# A minibinder against a DUF86 protein, side chain by side chain

Let us begin with an aspartate. It sat on a helix of our target, a DUF86 domain-containing protein from Bacteroidales, with another aspartate one turn to one side and a leucine one turn to the other, right where charged surface met hydrophobic surface.

Here is the target: MRSMSEMSILQRLEFLTMKARQAVDRTSHITSHHDFLCSPDNMDLFDATVLRVQVTGEMLKQIEDITQGQLLTPYYPQIPWRAIFGLRNVISHEYAMVDPEEFFRILKTDLPELLIVLDNIITDFRAGRFNNKFIQ

And here is the starting minibinder, 69 residues long: NEADEALKRLGVDLGVKYLRAVDMTDDDAVEEAIEAFTKFSRAVRANDLDGIREMIEFYREFIARKAAE

The two are predicted to dock like this:
Amino acid sequence: MRSMSEMSILQRLEFLTMKARQAVDRTSHITSHHDFLCSPDNMDLFDATVLRVQVTGEMLKQIEDITQGQLLTPYYPQIPWRAIFGLRNVISHEYAMVDPEEFFRILKTDLPELLIVLDNIITDFRAGRFNNKFIQ
Amino acid sequence: NEADEALKRLGVDLGVKYLRAVDMTDDDAVEEAIEAFTKFSRAVRANDLDGIREMIEFYREFIARKAAE
């Protein structure tokens, strides 16, 4: 199949924001990194949450590449986008395990702050801030 | 034992290749990947070697299908 993306930049933003929001919302009962280890259900939740965060980072990197770096950093410089793109590497080839303490900080501090900005980006697109610069 | 650890390493290696082949813009494929990763991790934690082998075959079939597209 010739890959003409069927998702616009806005649709990509909406999808990745949904995954990031699921990661935050579904872990509201996790109050320390130890809670991820308390039960088989919480360990399953940890795995699912790690992948949702990785999807978020991967799709933001795709948007960065599609927009040639002309959207995220220039218009929303308050987010450390290089660190956010690094989220796509949470699972490494040589290390199957994620550090639960570091991931907990990402989940409870960094991701909620990112979600606020993601909502603003989506609002700006819907309001026509970018005209047809990034319309797909 | 050594054979068990080799099987787990193979599953991890194939799981990474599987994740790299997933179309991250396809919601159904992403949800399937989350479920597969969870199932594999659960099998590893339980030392469920049959479960690990099943996920290895799932990863291999997916990777082979994507290579043919």
């Amino acid at each position: 199949m010739r890959s003409m993306s069927e998702m616009s930049i806005l649709q990509r933003l909406e999808f990745l924001t949904m995954k990031a929001r699921q990661a935050v919302d579904r872990t509201s009962h996790i109050t320390s990194h130890h809670d991820f280890l308390c039960s088989p259900d919480n360990m399953d939740l940890f795995d699912a949450t790690v992948l949702r965060v990785q999807v978020t980072g991967e799709m933001l990197k795709q948007i960065e590449d599609i927009t040639q770096g002309q959207l995220l950093t220039p218009y929303y410089p308050q987010i450390p986008w290089r660190a956010i793109f690094g989220l796509r590497n949470v699972i490494s080839h040589e290390y199957a395990m994620v550090d639960p303490e570091e991931f907990f900080r990402i989940l409870k501090t960094d991701l909620p702050e990112l979600l606020i900005v993601l909502d603003n980006i989506i609002t700006d697109f819907r309001a026509g801030r970018f005209n047809n610069k990034f319309i797909q | 034992n050594e054979a068990d650890e080799a099987l787990k390493r193979l599953g991890v290696d194939l799981g990474v290749k599987y994740l790299r082949a997933v179309d991250m813009t396809d919601d159904d494929a992403v949800e399937e990947a989350i479920e597969a990763f969870t199932k594999f991790s659960r099998a590893v934690r339980a030392n469920d070697l049959d479960g690990i082998r099943e996920m290895i075959e799932f990863y291999r079939e997916f990777i082979a299908r994507k290579a043919a597209e």

That aspartate was the target's Asp47. The binder's second helix ran past it, while the first helix and the connecting loop covered hydrophobic ground nearby. All the structures and effects you will meet were computed, not measured. Each round began from the best design so far, and its mutations were carried forward only where I say so.

## The loop and the second helix

We started with M24F, in the binder's loop, where Met24 rested against the target's Val55. Predicted binding was essentially unchanged, so methionine stayed. The variant could not be placed reliably, which left the ring's contacts unknown.

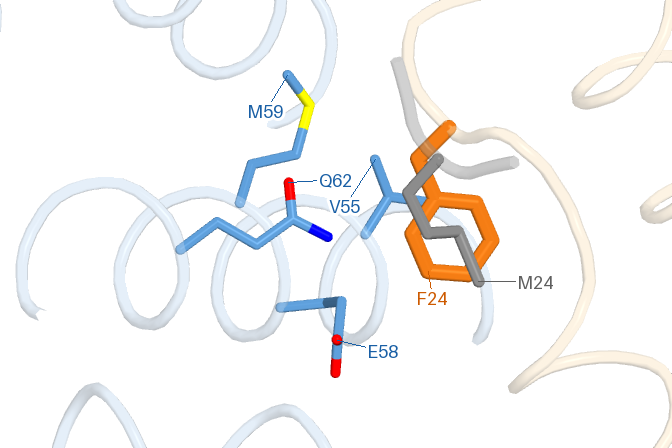
M24F near the target's Val55 and Met59, with the old side chain gray, the new one orange and target residues blue. These views use one predicted model apiece and draw its polar contacts as dashes; the text goes by what most predictions agree on, which may be fewer bonds.

Round two, R42E, reversed a charge on the second helix, where Arg42 formed a salt bridge with the target's Asp44. This was computed to be unfavorable. No trustworthy pose emerged, but a carboxylate facing another carboxylate would plausibly replace attraction with repulsion.

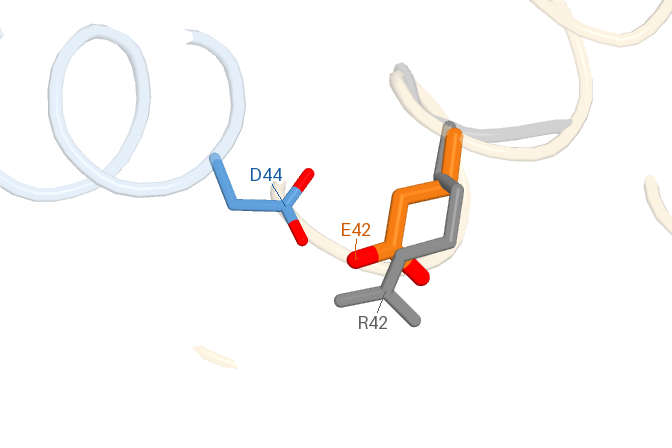
R42E beside the target's Asp44, with the variant laid onto the earlier pose.

Next came D27E and F37W together. The binder's Asp27 touched the target's Phe15 and paired with its Lys19, while Phe37 lay against the target's Asp47, Leu51 and Ile91. The pair was predicted to improve binding, and both were kept. Glu27 held on to Phe15 but lost the salt bridge, and Trp37 met the same neighbors as before. The larger ring may have filled that surface better, though neither mutation was tested alone.

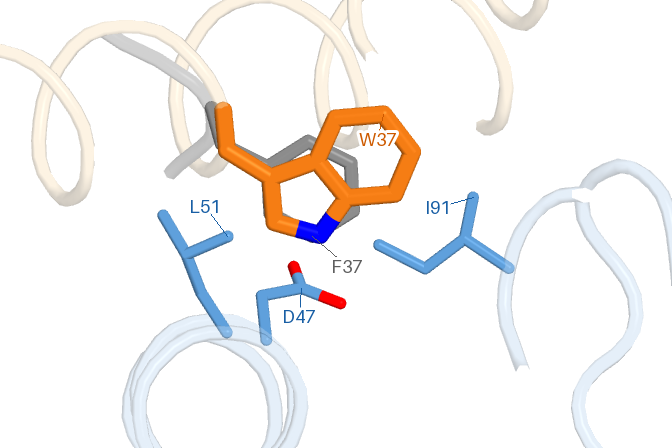
F37W among the target's Asp47, Leu51 and Ile91.

W37L then put leucine in place of the tryptophan lying on the target's Asp47, Leu51 and Ile91. It was predicted to impair binding. The pose was uncertain, so I can only suggest that leucine, though hydrophobic, was too small to cover the patch.

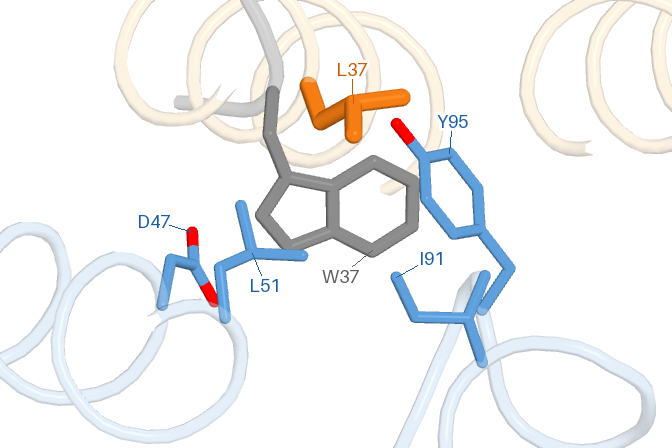
W37L with the target's Asp47, Leu51, Ile91 and Tyr95.

Round five combined M24V, W37L and R42K. On the target, Met24 had been touching Val55 and Met59, Trp37 the Leu51 patch, and Arg42 Asp44. The computed effect was strongly unfavorable, and no dependable pose was found. Since W37L alone had cost less, the shorter loop side chain or the lysine probably added to the loss.

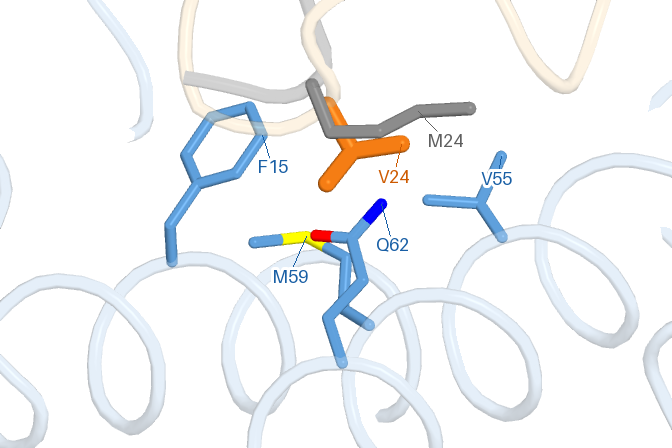
M24V laid onto the earlier pose, near the target's Phe15, Val55 and Met59.

In round six, R42M and R45V replaced two binder arginines with uncharged residues. Both had formed salt bridges with the target's Asp44, and Arg45 also reached its Asp47 and Met43. Binding was predicted to be severely impaired. The new contacts could not be established, but the target's aspartates had presumably lost their positive partners.

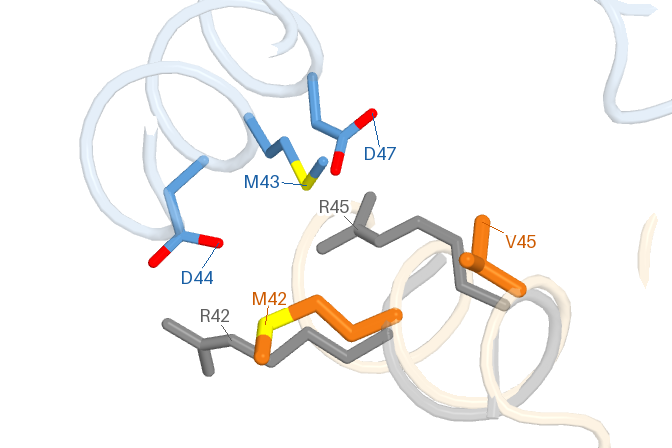
R42M and R45V laid onto the earlier pose, by the target's Met43, Asp44 and Asp47.

## The arginines of the first helix

Now come across to the first helix for R9S, where the binder's Arg9 leaned on the target's Tyr95. The prediction hardly moved. Serine still touched the tyrosine, suggesting that neither length nor charge mattered much there.

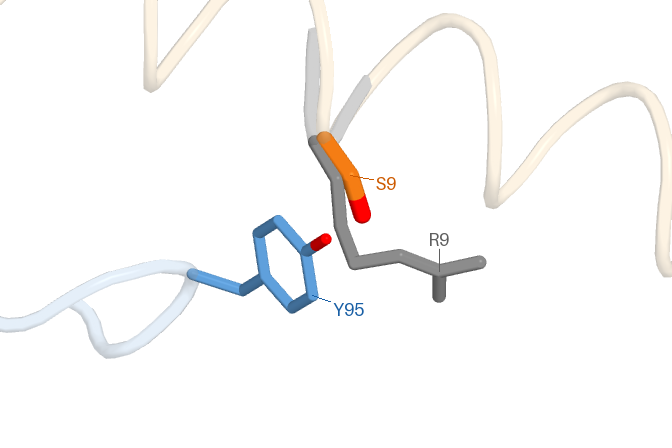
R9S next to the target's Tyr95, with the old binder laid onto the new pose.

R20E changed a binder residue with mixed company on the target: a salt bridge to Glu58, a hydrogen bond to Asn89, and the like charge of Arg88 nearby. This mutation was computed to be roughly neutral. Glutamate made no lasting contact, so perhaps the arginine's attractions and repulsion had added up to little.

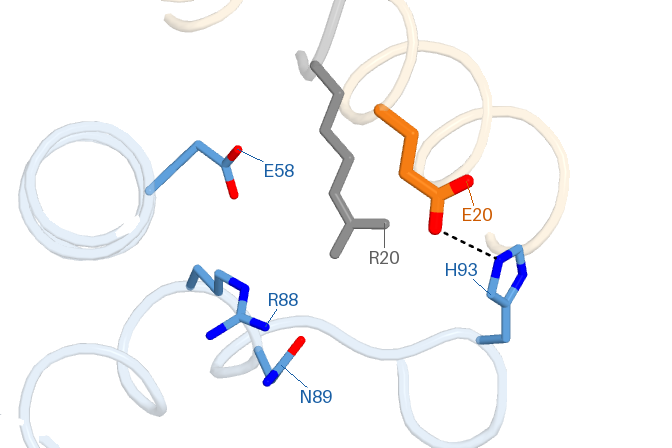
R20E with the target's Glu58, Arg88, Asn89 and His93.

## Around the target's Asp47 and the neighboring loop

Round nine brought us back to our aspartate with S41R. The binder's Ser41, on the second helix, sat against the target's Asp47. The mutation was predicted to improve binding greatly, and it joined the best design so far. Arginine kept the contact and added a salt bridge, while the binder's Trp37 slipped away from Asp47. Matching that negative charge more directly was the likely benefit.

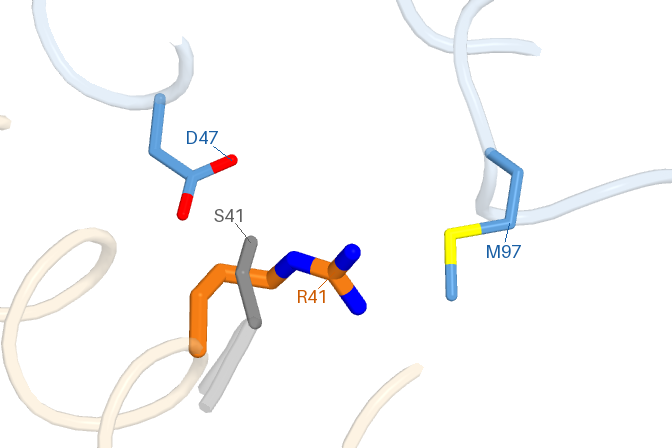
S41R with the target's Asp47 and Met97.

One turn along the helix, W37K introduced a positive charge where tryptophan covered the target's Leu51 and Ile91. It was computed to be highly unfavorable. Lysine reached Leu51 but no longer Ile91. Taken with the leucine result, this suggested that the position needed a broad aromatic face.

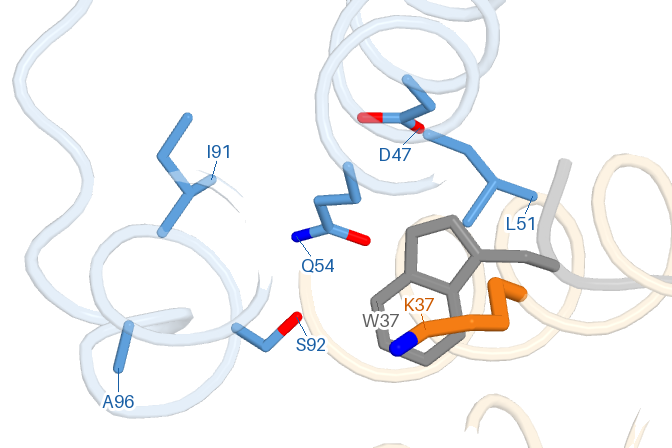
W37K among target residues including Asp47, Leu51 and Ile91.

R20S revisited the binder's Arg20, which by then only grazed the target's Asn89 and His93. Predicted binding stayed about level. Serine found no steady partner, although the binder's Leu19 and Trp37 picked up the target's Ile91 and Tyr95, respectively. With both replacements tolerated, position 20 appeared peripheral.

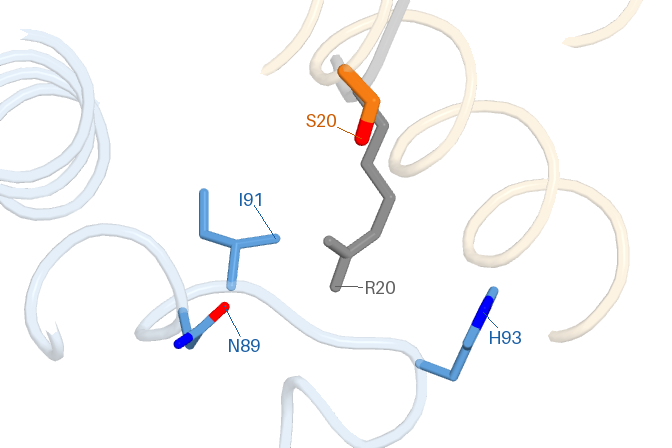
R20S near the target's Asn89, Ile91 and His93.

## The surface by the target's Lys19 and Val55

Round twelve was E31S, at a second-helix glutamate that paired with the target's Lys19. The mutation was predicted to impair binding sharply. Serine only brushed the lysine, and the probable explanation was that it had neither the reach nor the charge for a salt bridge.

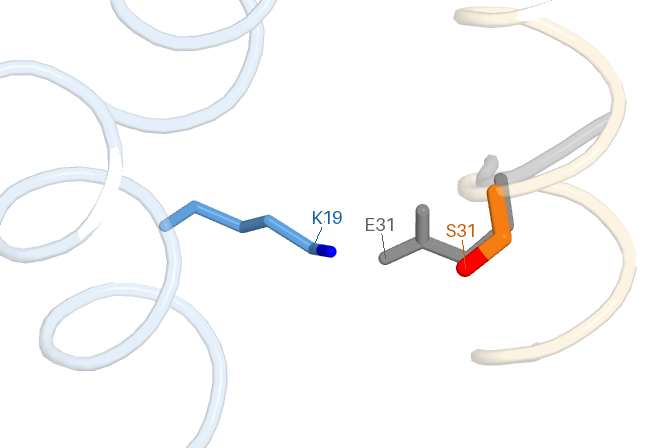
E31S opposite the target's Lys19.

M24E, I34V and R42D arrived together. Met24 had lain on the target's Val55, Glu58 and Met59, Ile34 on its Ala48 and Leu51, and Arg42 had paired with its Asp44. The set was computed to be unfavorable. The binder adopted a different pose, with Val34 on the target's Met97 and neither new acid in steady contact. Putting acids beside acids may have contributed, but the three effects could not be separated.

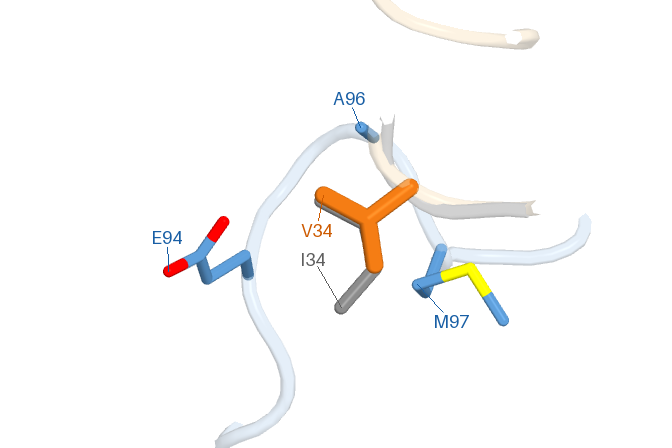
I34V near the target's Glu94, Ala96 and Met97, with the old binder laid onto the new pose.

Then V30Y enlarged a second-helix valine that touched the target's Phe15 and Val55. A large improvement in binding was predicted, and the tyrosine was carried forward. It retained those contacts and extended to the target's Lys19, which also formed a salt bridge with the binder's Glu27. The ring probably covered surface beyond valine's reach, since a lysine offers a hydrocarbon stem as well as a charge.

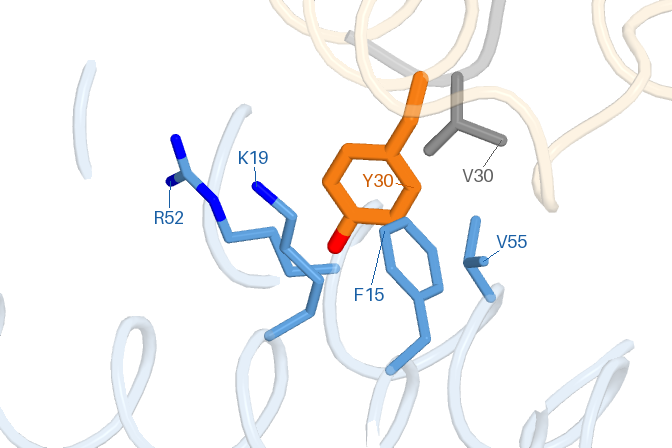
V30Y with the target's Phe15, Lys19, Arg52 and Val55.

## Across both helices

Round fifteen combined D13G, A33Q and R45I. The binder's Asp13 and Ala33 only skimmed the target's His93 and Leu51, respectively, whereas Arg45 lay on its Met43 and bridged to Asp44 and Asp47. The result was computed to be very unfavorable, with no reliable pose. Losing Arg45 was a natural suspect, as in round six, but glycine can also weaken a helix, and glutamine might have crowded the interface.

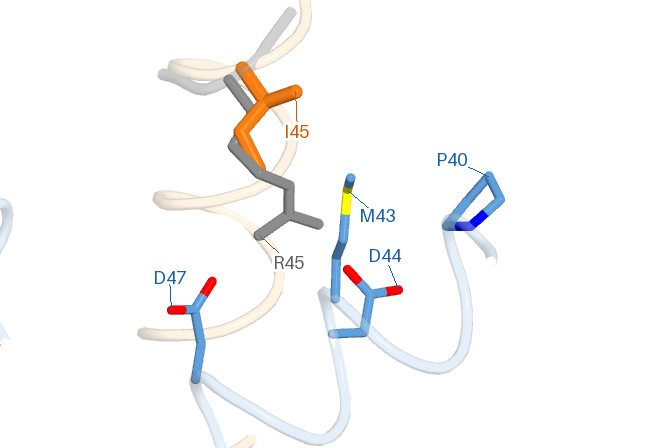
R45I laid onto the earlier pose, by the target's Pro40, Met43, Asp44 and Asp47.

V12L, G15F and M24F added hydrophobic bulk to the first helix and loop. Val12 had lightly touched the target's Ser92 and His93, Gly15 had no regular partner, and Met24 rested on the target's Val55. Together they were predicted to improve binding, and all three were kept. Leu12 lay against the target's His93 and Tyr95, the binder's new Phe15 against the target's Leu51 and Ile91, and Phe24 against its Val55 and Met59. The binder's Trp37 also gained a hydrogen bond to the backbone of the target's Asp47. M24F alone had been neutral, which pointed toward the first-helix pair, although that test used an earlier design.

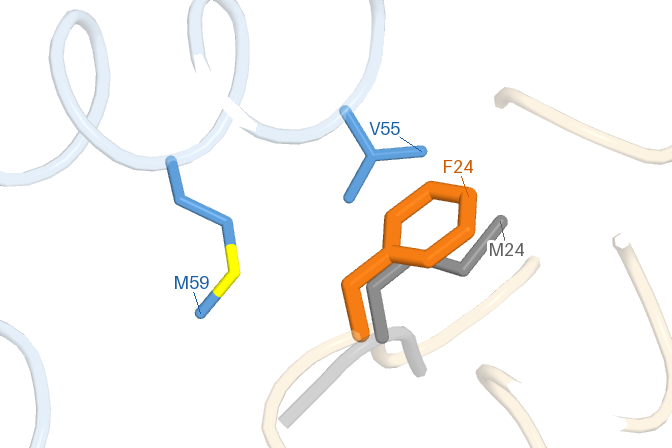
M24F against the target's Val55 and Met59.

## The two ends of the second helix

E27V removed the charge from a binder glutamate that touched the target's Phe15 and formed a salt bridge with its Lys19. There was no appreciable change in predicted binding, so glutamate remained. Valine kept only the Phe15 contact, while the binder's Asp23 met the target's Met4. This salt bridge apparently mattered much less than the one from Glu31 to the same lysine.

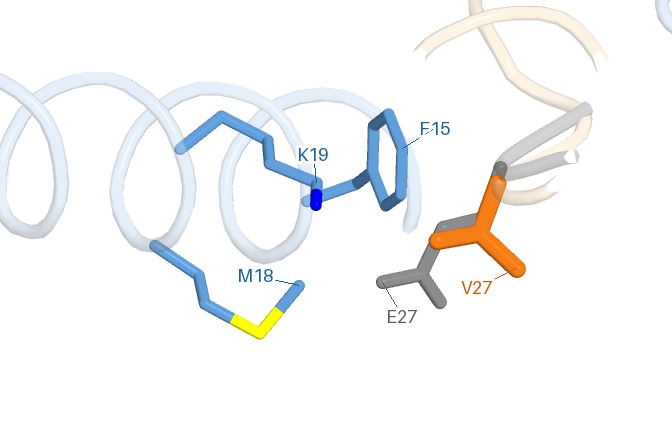
E27V with the target's Phe15, Met18 and Lys19.

Round eighteen paired L12V with Y30R. Leu12 had been against the target's His93 and Tyr95, and Tyr30 against its Phe15, Lys19, Arg52 and Val55. These mutations were predicted to impair binding heavily. The pose shifted, leaving Val12 on the target's His34 and Leu37 and Arg30 without a stable partner. Arginine may have been repelled by Lys19 and Arg52, though its effect was not isolated.

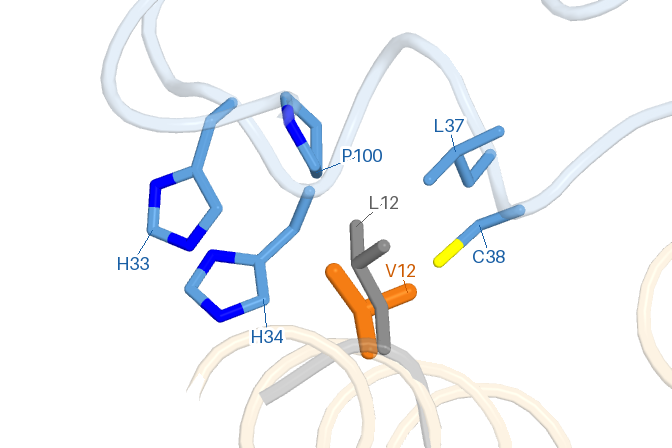
L12V near the target's His34 and Leu37, with the old binder laid onto the new pose.

R42K and R60K exchanged two arginines for lysines. The binder's Arg42 paired with the target's Asp44, while Arg60, on the third helix, had no consistent target contact. The exchange was computed to make little difference and was not adopted. Lys42 preserved the salt bridge and Lys60 stayed unengaged. Set beside R42E, this suggested that charge counted for more than shape at position 42.

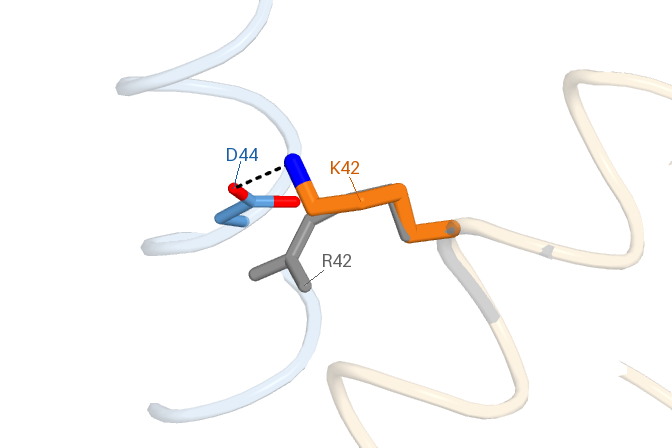
R42K beside the target's Asp44.

## The whole interface

The best design overall came from round sixteen and carried V12L, G15F, M24F, D27E, V30Y, F37W and S41R. It was predicted to bind far better than the starting design, and its interface was modelled with confidence.

Here is its sequence: NEADEALKRLGLDLFVKYLRAVDFTDEDAYEEAIEAWTKFRRAVRANDLDGIREMIEFYREFIARKAAE

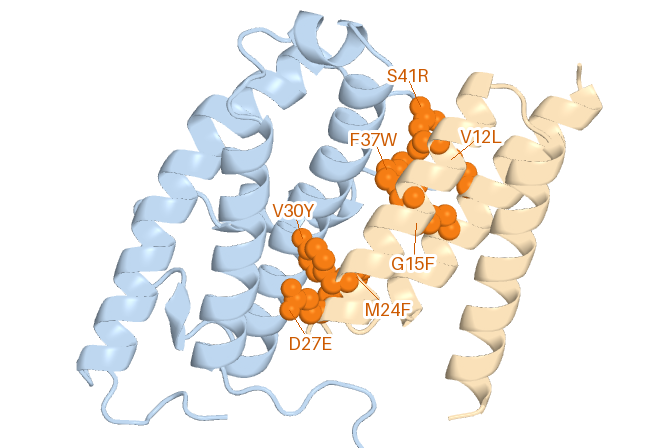
The final complex, with the target pale blue, the binder pale orange and side chains that differ from the start as orange spheres.

So what did this target want? Opposite its Asp44 and Asp47, the predictions favored positive charge at binder positions 41, 42 and 45. Arginine at 41 brought a large computed gain, lysine seemed to serve at 42, and the case for Arg45 rested on combined mutations. Over the target's Leu51 and Ile91, they favored a broad aromatic at 37, with the binder's Phe15 and Ile34 alongside. Around the target's Lys19, they favored tyrosine at 30 and glutamate at 31. Leucine at 12 and phenylalanine at 24 extended the hydrophobic cover as part of a favorable group, while positions 9, 20 and 27 tolerated the replacements tried.

The predictions argued against an acid at binder position 42, a smaller nonaromatic or charged residue at 37, and giving up Glu31. Less directly, they also argued against a positive charge at 30, and against hydrophobic replacements for the arginines facing the aspartate with which we began.